# Designing a minibinder for a Sphingomonas immunity MXAN-0049 domain protein

Target, an Immunity MXAN-0049 protein domain-containing protein from Sphingomonas (possibly one domain of it): MLLQDETPDGGINTRVSKSSSGRPVQVASVPTRISWPANLKPQDYEALFVRTVSDRLRYLIEDIEPGMHQFIELHYVRKTGEVLHKRWFWQVCNRIDSVFAERPGWVFDRVSWRYPSGDKLIFDVTKSGGSHFWHEKHVYCGLMMSEHAMARLNEEDISGFSLHEYATVQR

Starting binder, 80 residues: KIKYNKSGGKNRHFLIGFMPYSRIFKLIAEDNPTMQRLEREAERLEEAFYQGIITFEEYAKLADKLAEKVRKEYEKYIKR

Predicted starting complex, target first:
């Protein structure tokens, strides 16, 4: 059993909340095995510790954005070491700044925006363009998907995503 | 001219939540007071964000700390 803290970097570059570079990670930084309850079937998307996907979801992502993202094999294992499921660690290899911040009270603060209570993020589609999965450069934990990707996932009844909808602007 | 696409309209963007622990909460919370407390904290945090009381950045930082506590409790459960 290989936990996040057994990798050379303690899992920092592969943690869901910290994995926003938009570039491939070092393979050695990815755990090869994650403990999993034998009585729980994993969803197509799982985000416990690291971001993993099923074969089915991997192939759909690659159909939507061929050659863009990194997939590294790992196994969900029983505490005895028995392999329960094969998964793919999924690194989203695209990083875009599409936050629409030309708004009253919005101030850039080092790496992200501060803004008035009650305001919500809005994204500029002229900057996010034809991208389908990306990290937002200035949104902490800002992993995004396009409406096209969401529609494709729904068509295939892909399980495991929790999505928060945001409005967009275009110029 | 700037054109606004309302929530629920075309050409939306979707943020992939990193608090997709609901099945994990259910699996181990049944007999686990620590996890039950963490679930209530997650619900309060989500509501604060939905109501606009906190920004997404504030929500995400607090959610990351909560996710780490959930991860540690999950590890105890799996090792039993």
């Amino acid at each position: 059993m290989l936990l996040q803290d057994e990798t050379p970097d303690g899992g920092i570059n592969t943690r869901v909340s910290k994995s926003s570079s938009g570039r491939p990670v070092q393979v050695a930084s990815v755990p090869t095995r994650i403990s999993w309850p034998a009585n729980l079937k994993p969803q197509d998307y799982e985000a416990l510790f690291v971001r993993t996907v099923s074969d089915r979801l991997r192939y759909l992502i690659e159909d939507i954005e061929p050659g863009m993202h990194q997939f590294i094999e790992l196994h969900y294992v029983r505490k005895t070491g028995e392999v329960l499921h094969k998964r793919w660690f999924w690194q989203v290899c695209n990083r875009i700044d599409s936050v629409f911040a030309e708004r009253p009270g919005w101030v850039f603060d080092r790496v992200s925006w501060r803004y008035p209570s009650g305001d919500k993020l809005i994204f500029d589609v002229t900057k996010s363009g034809g991208s389908h999965f990306w990290h937002e450069k200035h949104v902490y934990c800002g992993l995004m998907m396009s409406e096209h990707a969401m529609a494709r996932l729904n068509e295939e009844d892909i399980s495991g995503f929790s999505l928060h909808e945001y409005a967009t602007v275009q110029r | 001219k700037i054109k606004y696409n309302k929530s629920g309209g075309k050409n939306r963007h979707f943020l992939i939540g990193f608090m997709p622990y609901s099945r994990i909460f259910k699996l181990i919370a049944e007999d686990n007071p620590t996890m039950q407390r963490l679930e209530r904290e997650a619900e309060r945090l989500e509501e604060a964000f939905y109501q606009g009381i906190i920004t997404f950045e504030e929500y995400a930082k607090l959610a990351d700390k909560l996710a780490e506590k959930v991860r540690k409790e999950y590890e105890k459960y799996i090792k039993r």

The binder's first strand pairs with the target backbone at T168 and Q170, and its second runs between target segments L143–E147 and S162–Y166. Its first helix lies near target P37 and L40, and its third extends from target Y115 and Y140 to L48 and F49.

All structures here are computed, so every effect on binding is a prediction rather than a measurement. Each trial mutates the best design so far and is compared with it, and mutations carry forward only where stated.

## Trial 1: Y4F/L27K/I78F

Binder Y4, in the first strand, rests on target F100, I122 and V169. L27, in the first helix, meets target P37 and L40, while I78, in the third, meets target S35 and P37.

The triple mutant performs about the same in silico, so the starting design stays. F78 adds target W36 to its contacts, but F4 loses its hold and K27 only grazes target N39. Gains and losses may cancel.

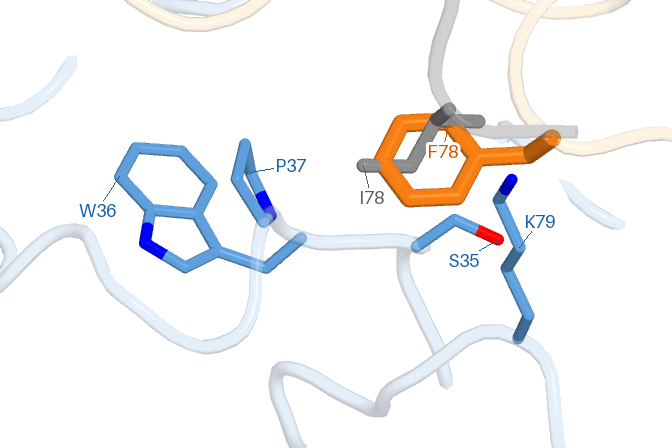
I78F beside target S35, W36, P37 and K79, with the old side chain in gray, the new one in orange and target residues in blue. Each close-up shows one of several predicted models, with close polar atoms joined by dashes; some don't hold up in repeat predictions, and the text doesn't count them.

## Trial 2: G17R/L27F

Binder G17, just past the second strand, makes a backbone hydrogen bond with target S162. L27 sits against target P37 and L40.

This pair outperforms the starting design in silico by a wide margin and is carried forward. R17 keeps the backbone bond, lays its long side chain along target S162, L163 and H164, and hydrogen-bonds to H164. F27 keeps leucine's contacts and adds target N39. Both probably cover surface that was left open, though their shares cannot be separated.

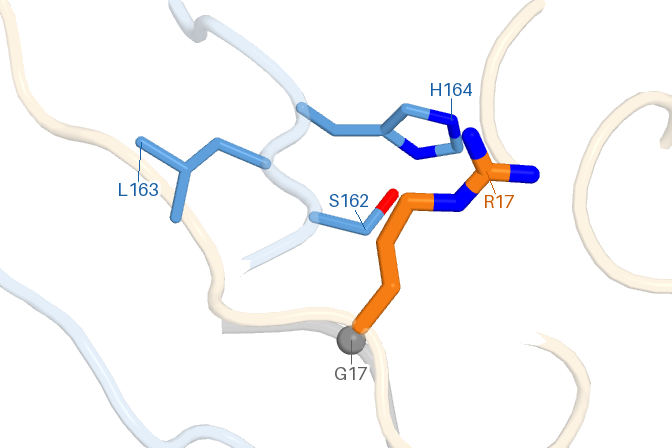
G17R with target S162, L163 and H164.

## Trial 3: R17A/M19L

Binder R17 lies along target S162–H164, while M19, in the same loop, only brushes target L48.

In silico, the variant underperforms badly. A17 keeps the backbone bond and contact with target S162 but cannot reach L163 or H164, and L19 finds no lasting partner. Losing arginine's reach is the likelier cause, although M19L may contribute.

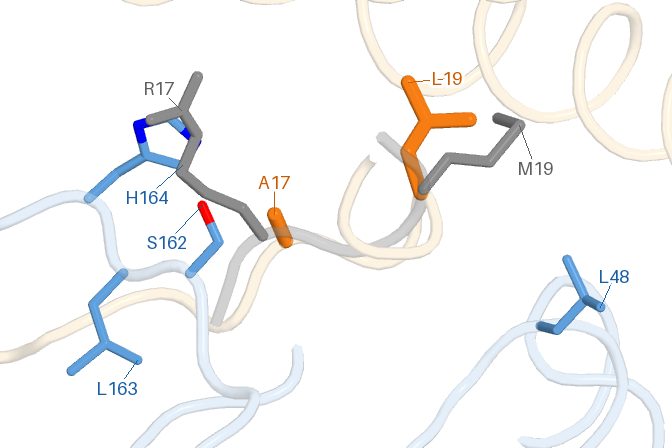
R17A/M19L near target L48, S162, L163 and H164.

## Trial 4: Y74R/E75L/K79Y

All three positions are in the binder's third helix. Y74 rests on target T14, L48 and F49, E75 grazes target I12 and T14, and K79 grazes target L2.

The result greatly underperforms the best design so far in silico. L75 now sits against target I12 and Y79 against target M1 and L2, while R74 keeps L48 and F49 but loses T14. Arginine may suit that greasy patch less well than an aromatic ring. Binder Y50 also loses contacts with target E165 and Y166, so the cost may be spread out.

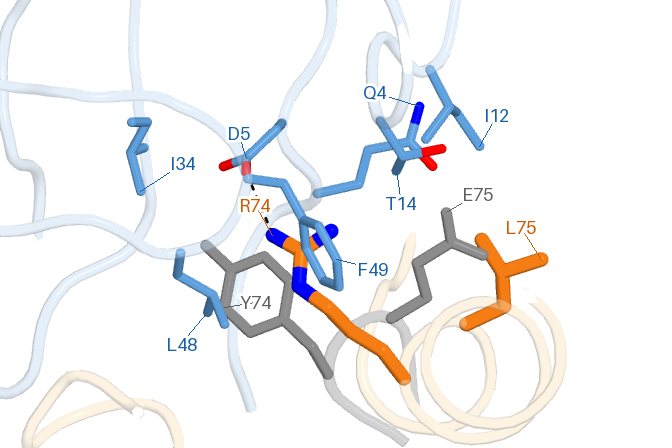
Y74R/E75L among target I12, T14, L48 and F49.

## Trial 5: R12G

Binder R12, in the loop before the second strand, forms salt bridges with target E147 and E165 and also bonds to E147 through its backbone.

Glycine here underperforms in silico. Only a backbone hydrogen bond to target E147 survives, and binder S7 and Y50 lose their bonds to target E165. This acidic spot appears to want a positive side chain, and glycine may also loosen the loop.

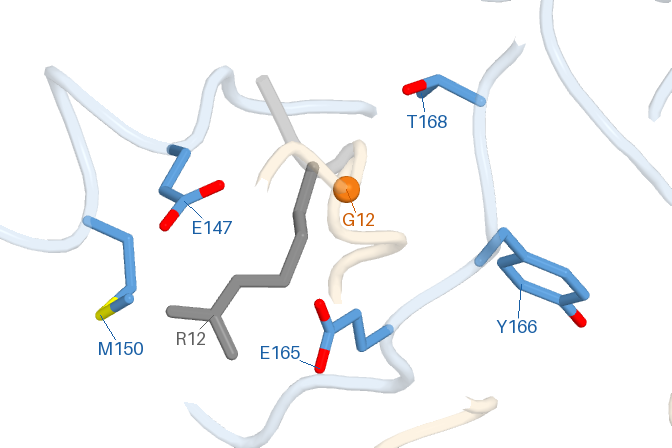
R12G with target E147, M150 and E165.

## Trial 6: R12Y/R71I

Binder R12 bridges target E147 and E165. R71, in the third helix, hydrogen-bonds to target T14 and lies against F49 and the similarly charged R15.

Together the mutations underperform heavily in silico. Y12 keeps the backbone bonds and touches target E165, but the salt bridges are gone, as they are with glycine. I71 stays against target R15 and F49 without bonding to T14. Binder I2 also shifts, and K3 unpairs from target Q170. The missing charge at position 12 plausibly explains part of the drop.

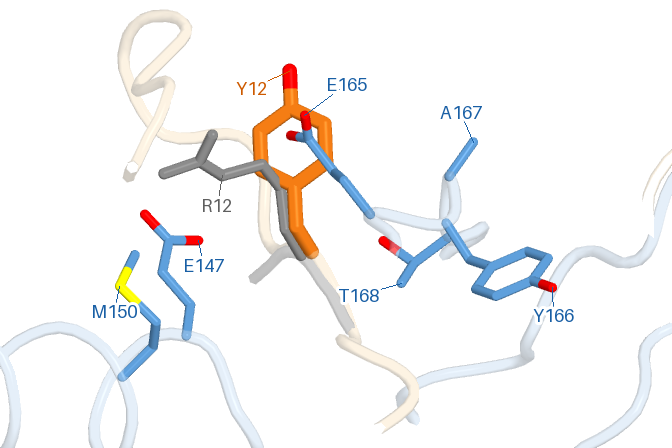
R12Y with target E147, E165 and Y166.

## Trial 7: S22A/F25M

Binder S22, just before the first helix, lightly touches target Q43, E46, A47 and L48. F25, within that helix, just reaches target L48.

This variant underperforms by a large margin in silico. Neither new residue holds a contact, and nearby binder Y21, R23 and F27 lose interactions with target S162, E46 and P37, respectively. The slight direct contacts hardly explain such a loss, so the original residues may help position this part of the binder.

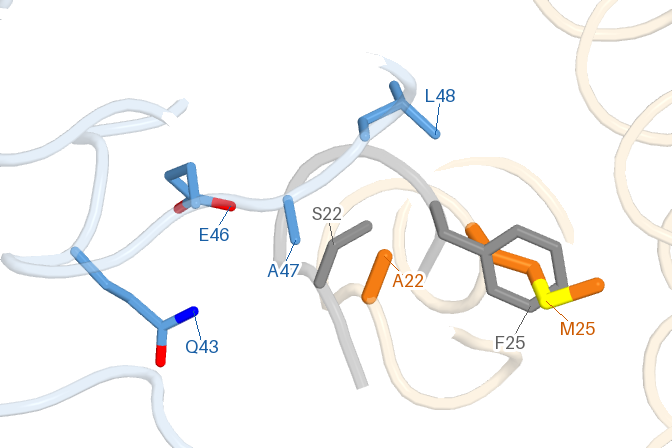
S22A/F25M near target Q43, E46, A47 and L48.

## Trial 8: N5D

Binder N5, in the first strand, pairs backbone to backbone with target T168 and makes a further hydrogen bond to it.

The mutant underperforms in silico. D5 is left barely in reach of target T168, without those bonds. Aspartate has asparagine's shape but trades the amide donor for a negative charge, which may unsettle the strand pairing.

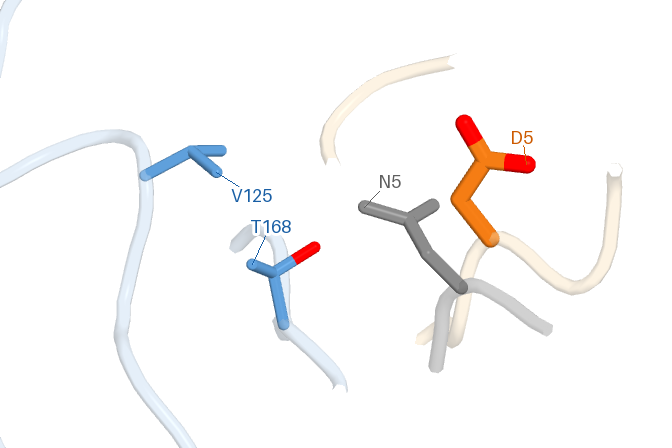
N5D beside target V125 and T168.

## Trial 9: Y77F

Binder Y77, late in the third helix, makes only glancing contact with target P37.

Removing its hydroxyl gives a design that underperforms in silico. F77 has no persistent target contact, and binder Y4 and A63 lose contact with target I122 and Y140, respectively. These scattered changes offer no clear explanation.

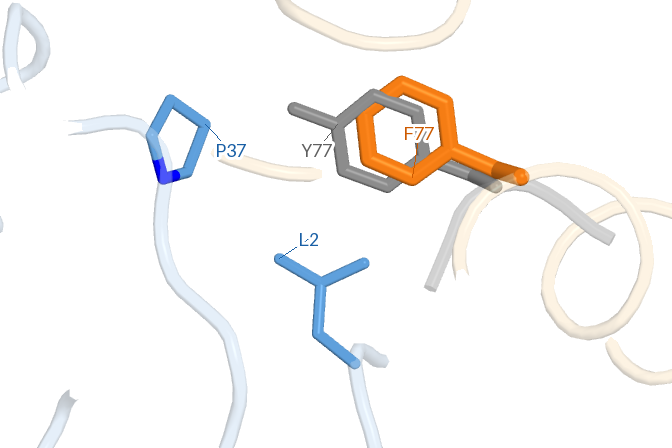
Y77F near target L2 and P37.

## Trial 10: H13F/Y50F/A67K

Binder H13, in the second strand, sits among target F123, S128, W134 and T168 and hydrogen-bonds to S128. Y50, in the second helix, rests on target H164 and Y166 and bonds to the E165 backbone. A67, in the third helix, skims target F49.

The combination outperforms the best design so far in silico and replaces it. F13 gives up the S128 bond but adds target V125 and M144, a sensible exchange in a largely hydrophobic pocket. F50 keeps its ring contacts without the hydrogen bond, and K67 reaches target F49 despite nearing positive target K18. Binder R17 also loses its bond to target H164. Better nonpolar contact probably outweighs the lost bonds, but no single mutation can be credited.

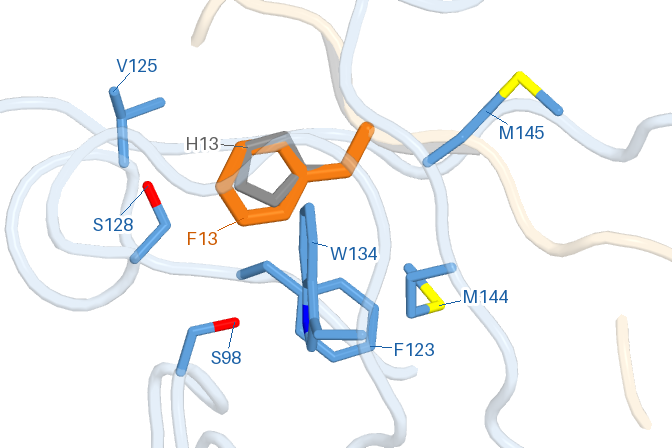
H13F among target F123, V125, S128, W134 and M144.

## Trial 11: Y21A/F50Y/R71V

Binder loop residue Y21 leans on target S162, and F50 on target H164 and Y166. In this design R71 forms a salt bridge with target D5 and touches F49.

In silico, this set severely underperforms. A21 leaves target S162 and only grazes Q43. Y50 touches target H164 alone, without regaining its earlier hydrogen bond, and V71 keeps target F49 but loses the salt bridge. Each position gives something up, so the cost may be shared.

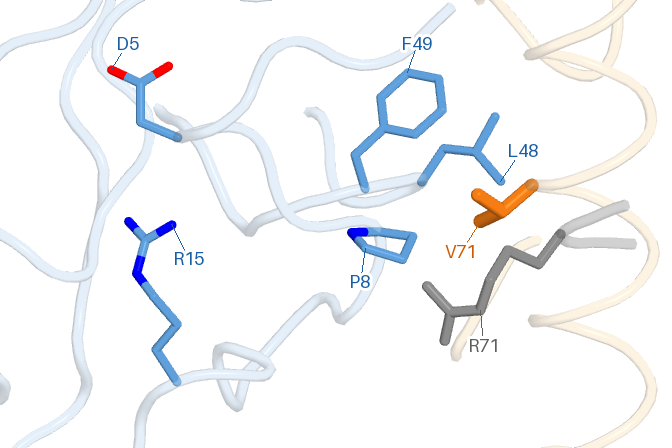
R71V with target D5, R15 and F49.

## Trial 12: F18W/Y59V

Binder F18, in the loop after the second strand, touches target C141. Y59, in the third helix, touches target Y140.

The double mutant underperforms in silico. Both new residues keep those partners, but binder G52 loses its backbone bond with target G118, and T55 and F56 lose interactions with target Y115. The altered side-chain sizes may shift the start of the third helix.

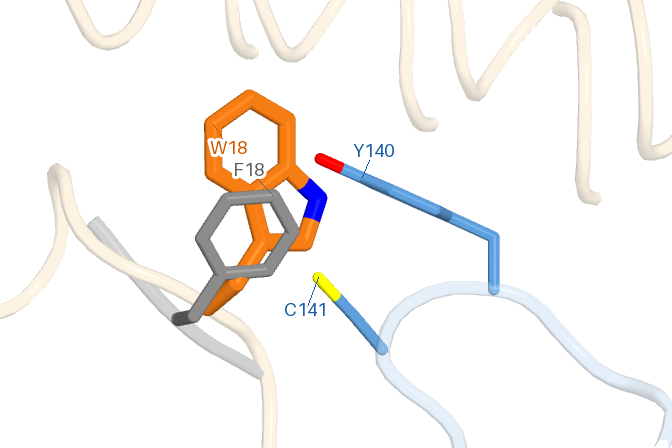
F18W beside target Y140 and C141.

## Trial 13: F56H

Binder F56, early in the third helix, lies among target S112, Y115, H138, V139 and Y140, with a backbone hydrogen bond to Y115.

Histidine outperforms phenylalanine in silico, and this becomes the best design so far. H56 keeps the Y115 bond, stays against target Y115, V139 and Y140, and adds hydrogen bonds to the backbone of W113 and Y140. Binder E57 also comes to rest on target R114. The pocket seems to favor a ring that can satisfy its backbone polar groups.

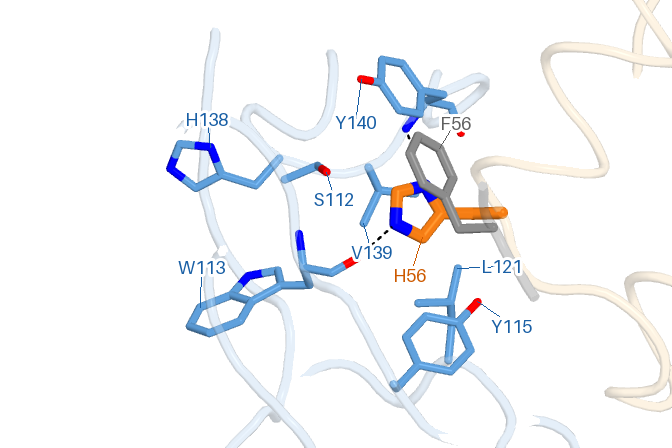
F56H among target W113, Y115, V139 and Y140.

## Trial 14: N5D/R71K

Here binder N5 holds target T168 through backbone pairing alone, and R71 rests on target F49.

Against the best design so far, the pair underperforms in silico. K71 keeps the F49 contact, whereas D5 disengages from the target. N5D also underperforms alone, so lost strand pairing could account for the result, leaving the effect of R71K uncertain.

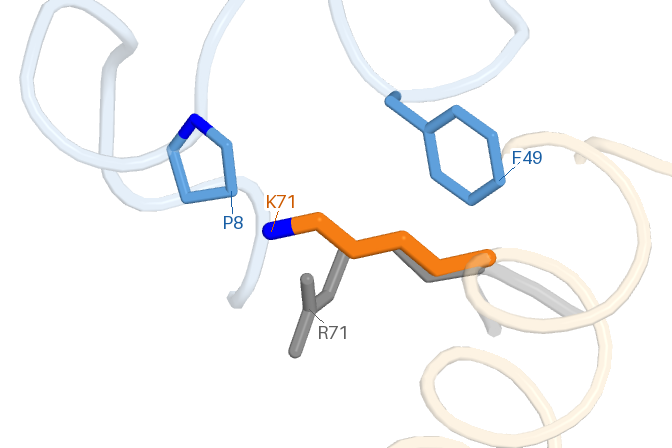
R71K near target P8 and F49.

## Trial 15: Y21L

Binder Y21, in the loop before the first helix, lies against target S162.

With leucine there, the design underperforms in silico. L21 only brushes target Q43 and S162. Alanine also loses this contact, suggesting that tyrosine's long, flat side chain is better able to span the gap.

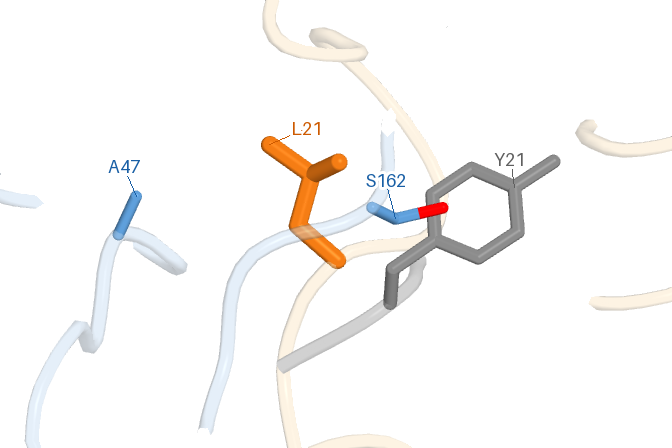
Y21L with target A47 and S162.

## Trial 16: L15E/R23N/Y74F

Binder L15, in the second strand, touches target G142 and Y166 and pairs with the H164 backbone. R23, in the first helix, lies on target L40 and Q43 and hydrogen-bonds with K41 and E46. Y74 rests on target L48 and F49.

The triple mutant underperforms in silico. E15 gains contact with target C141 and M144 and hydrogen bonds to G142 and Y166, but partly burying a charge may cost more than these return. The shorter N23 loses target L40 and E46, while F74 keeps its partners and adds target L2. Either L15E or R23N could be responsible.

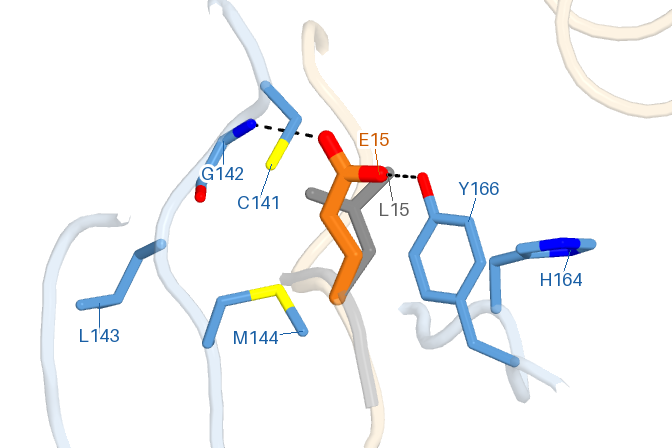
L15E among target C141, G142, M144 and Y166.

## The best design

The overall best comes from trial 13 and carries H13F/G17R/L27F/Y50F/F56H/A67K. It far outperforms the starting design in silico, and its interface is predicted with confidence.

Final binder: KIKYNKSGGKNRFFLIRFMPYSRIFKFIAEDNPTMQRLEREAERLEEAFFQGIITHEEYAKLADKLKEKVRKEYEKYIKR

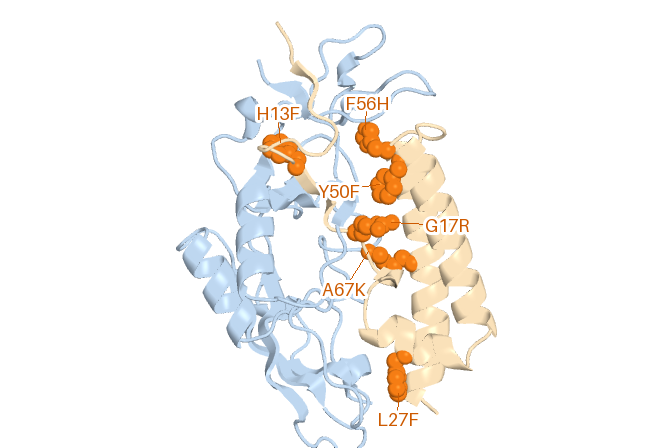
The final complex, with the target in pale blue, the binder in pale orange and side chains that differ from the start as orange spheres.

## What this target wants from a binder

The predictions favor a binder anchored by backbone pairing, with positions 3 and 5 bonded to target Q170 and T168, and positions 12–17 to the target segments L143–E147 and S162–Y166. Along this stretch they favor asparagine over aspartate at 5, a positive side chain at 12 between target E147 and E165, and hydrophobic residues at 13–16. Phenylalanine at 13 and a long arginine at 17 fit well, though both enter alongside other mutations.

Farther out, the modeled interface favors tyrosine at binder position 21 against target S162 and histidine at 56, where a polar ring can bond to the target backbone. With less direct support, it favors aromatic rings at 27 by target P37 and L40, at 50 by target H164, and at 74 by target L48 and F49.

The predictions argue against removing the charge at 12 or shortening 21, and more tentatively against shortening 17 or 23 or putting an acid at 15. Binder residues that hardly touch the target, such as S22, F25 and Y77, are not necessarily free to change, and added contacts alone do not ensure better predicted binding.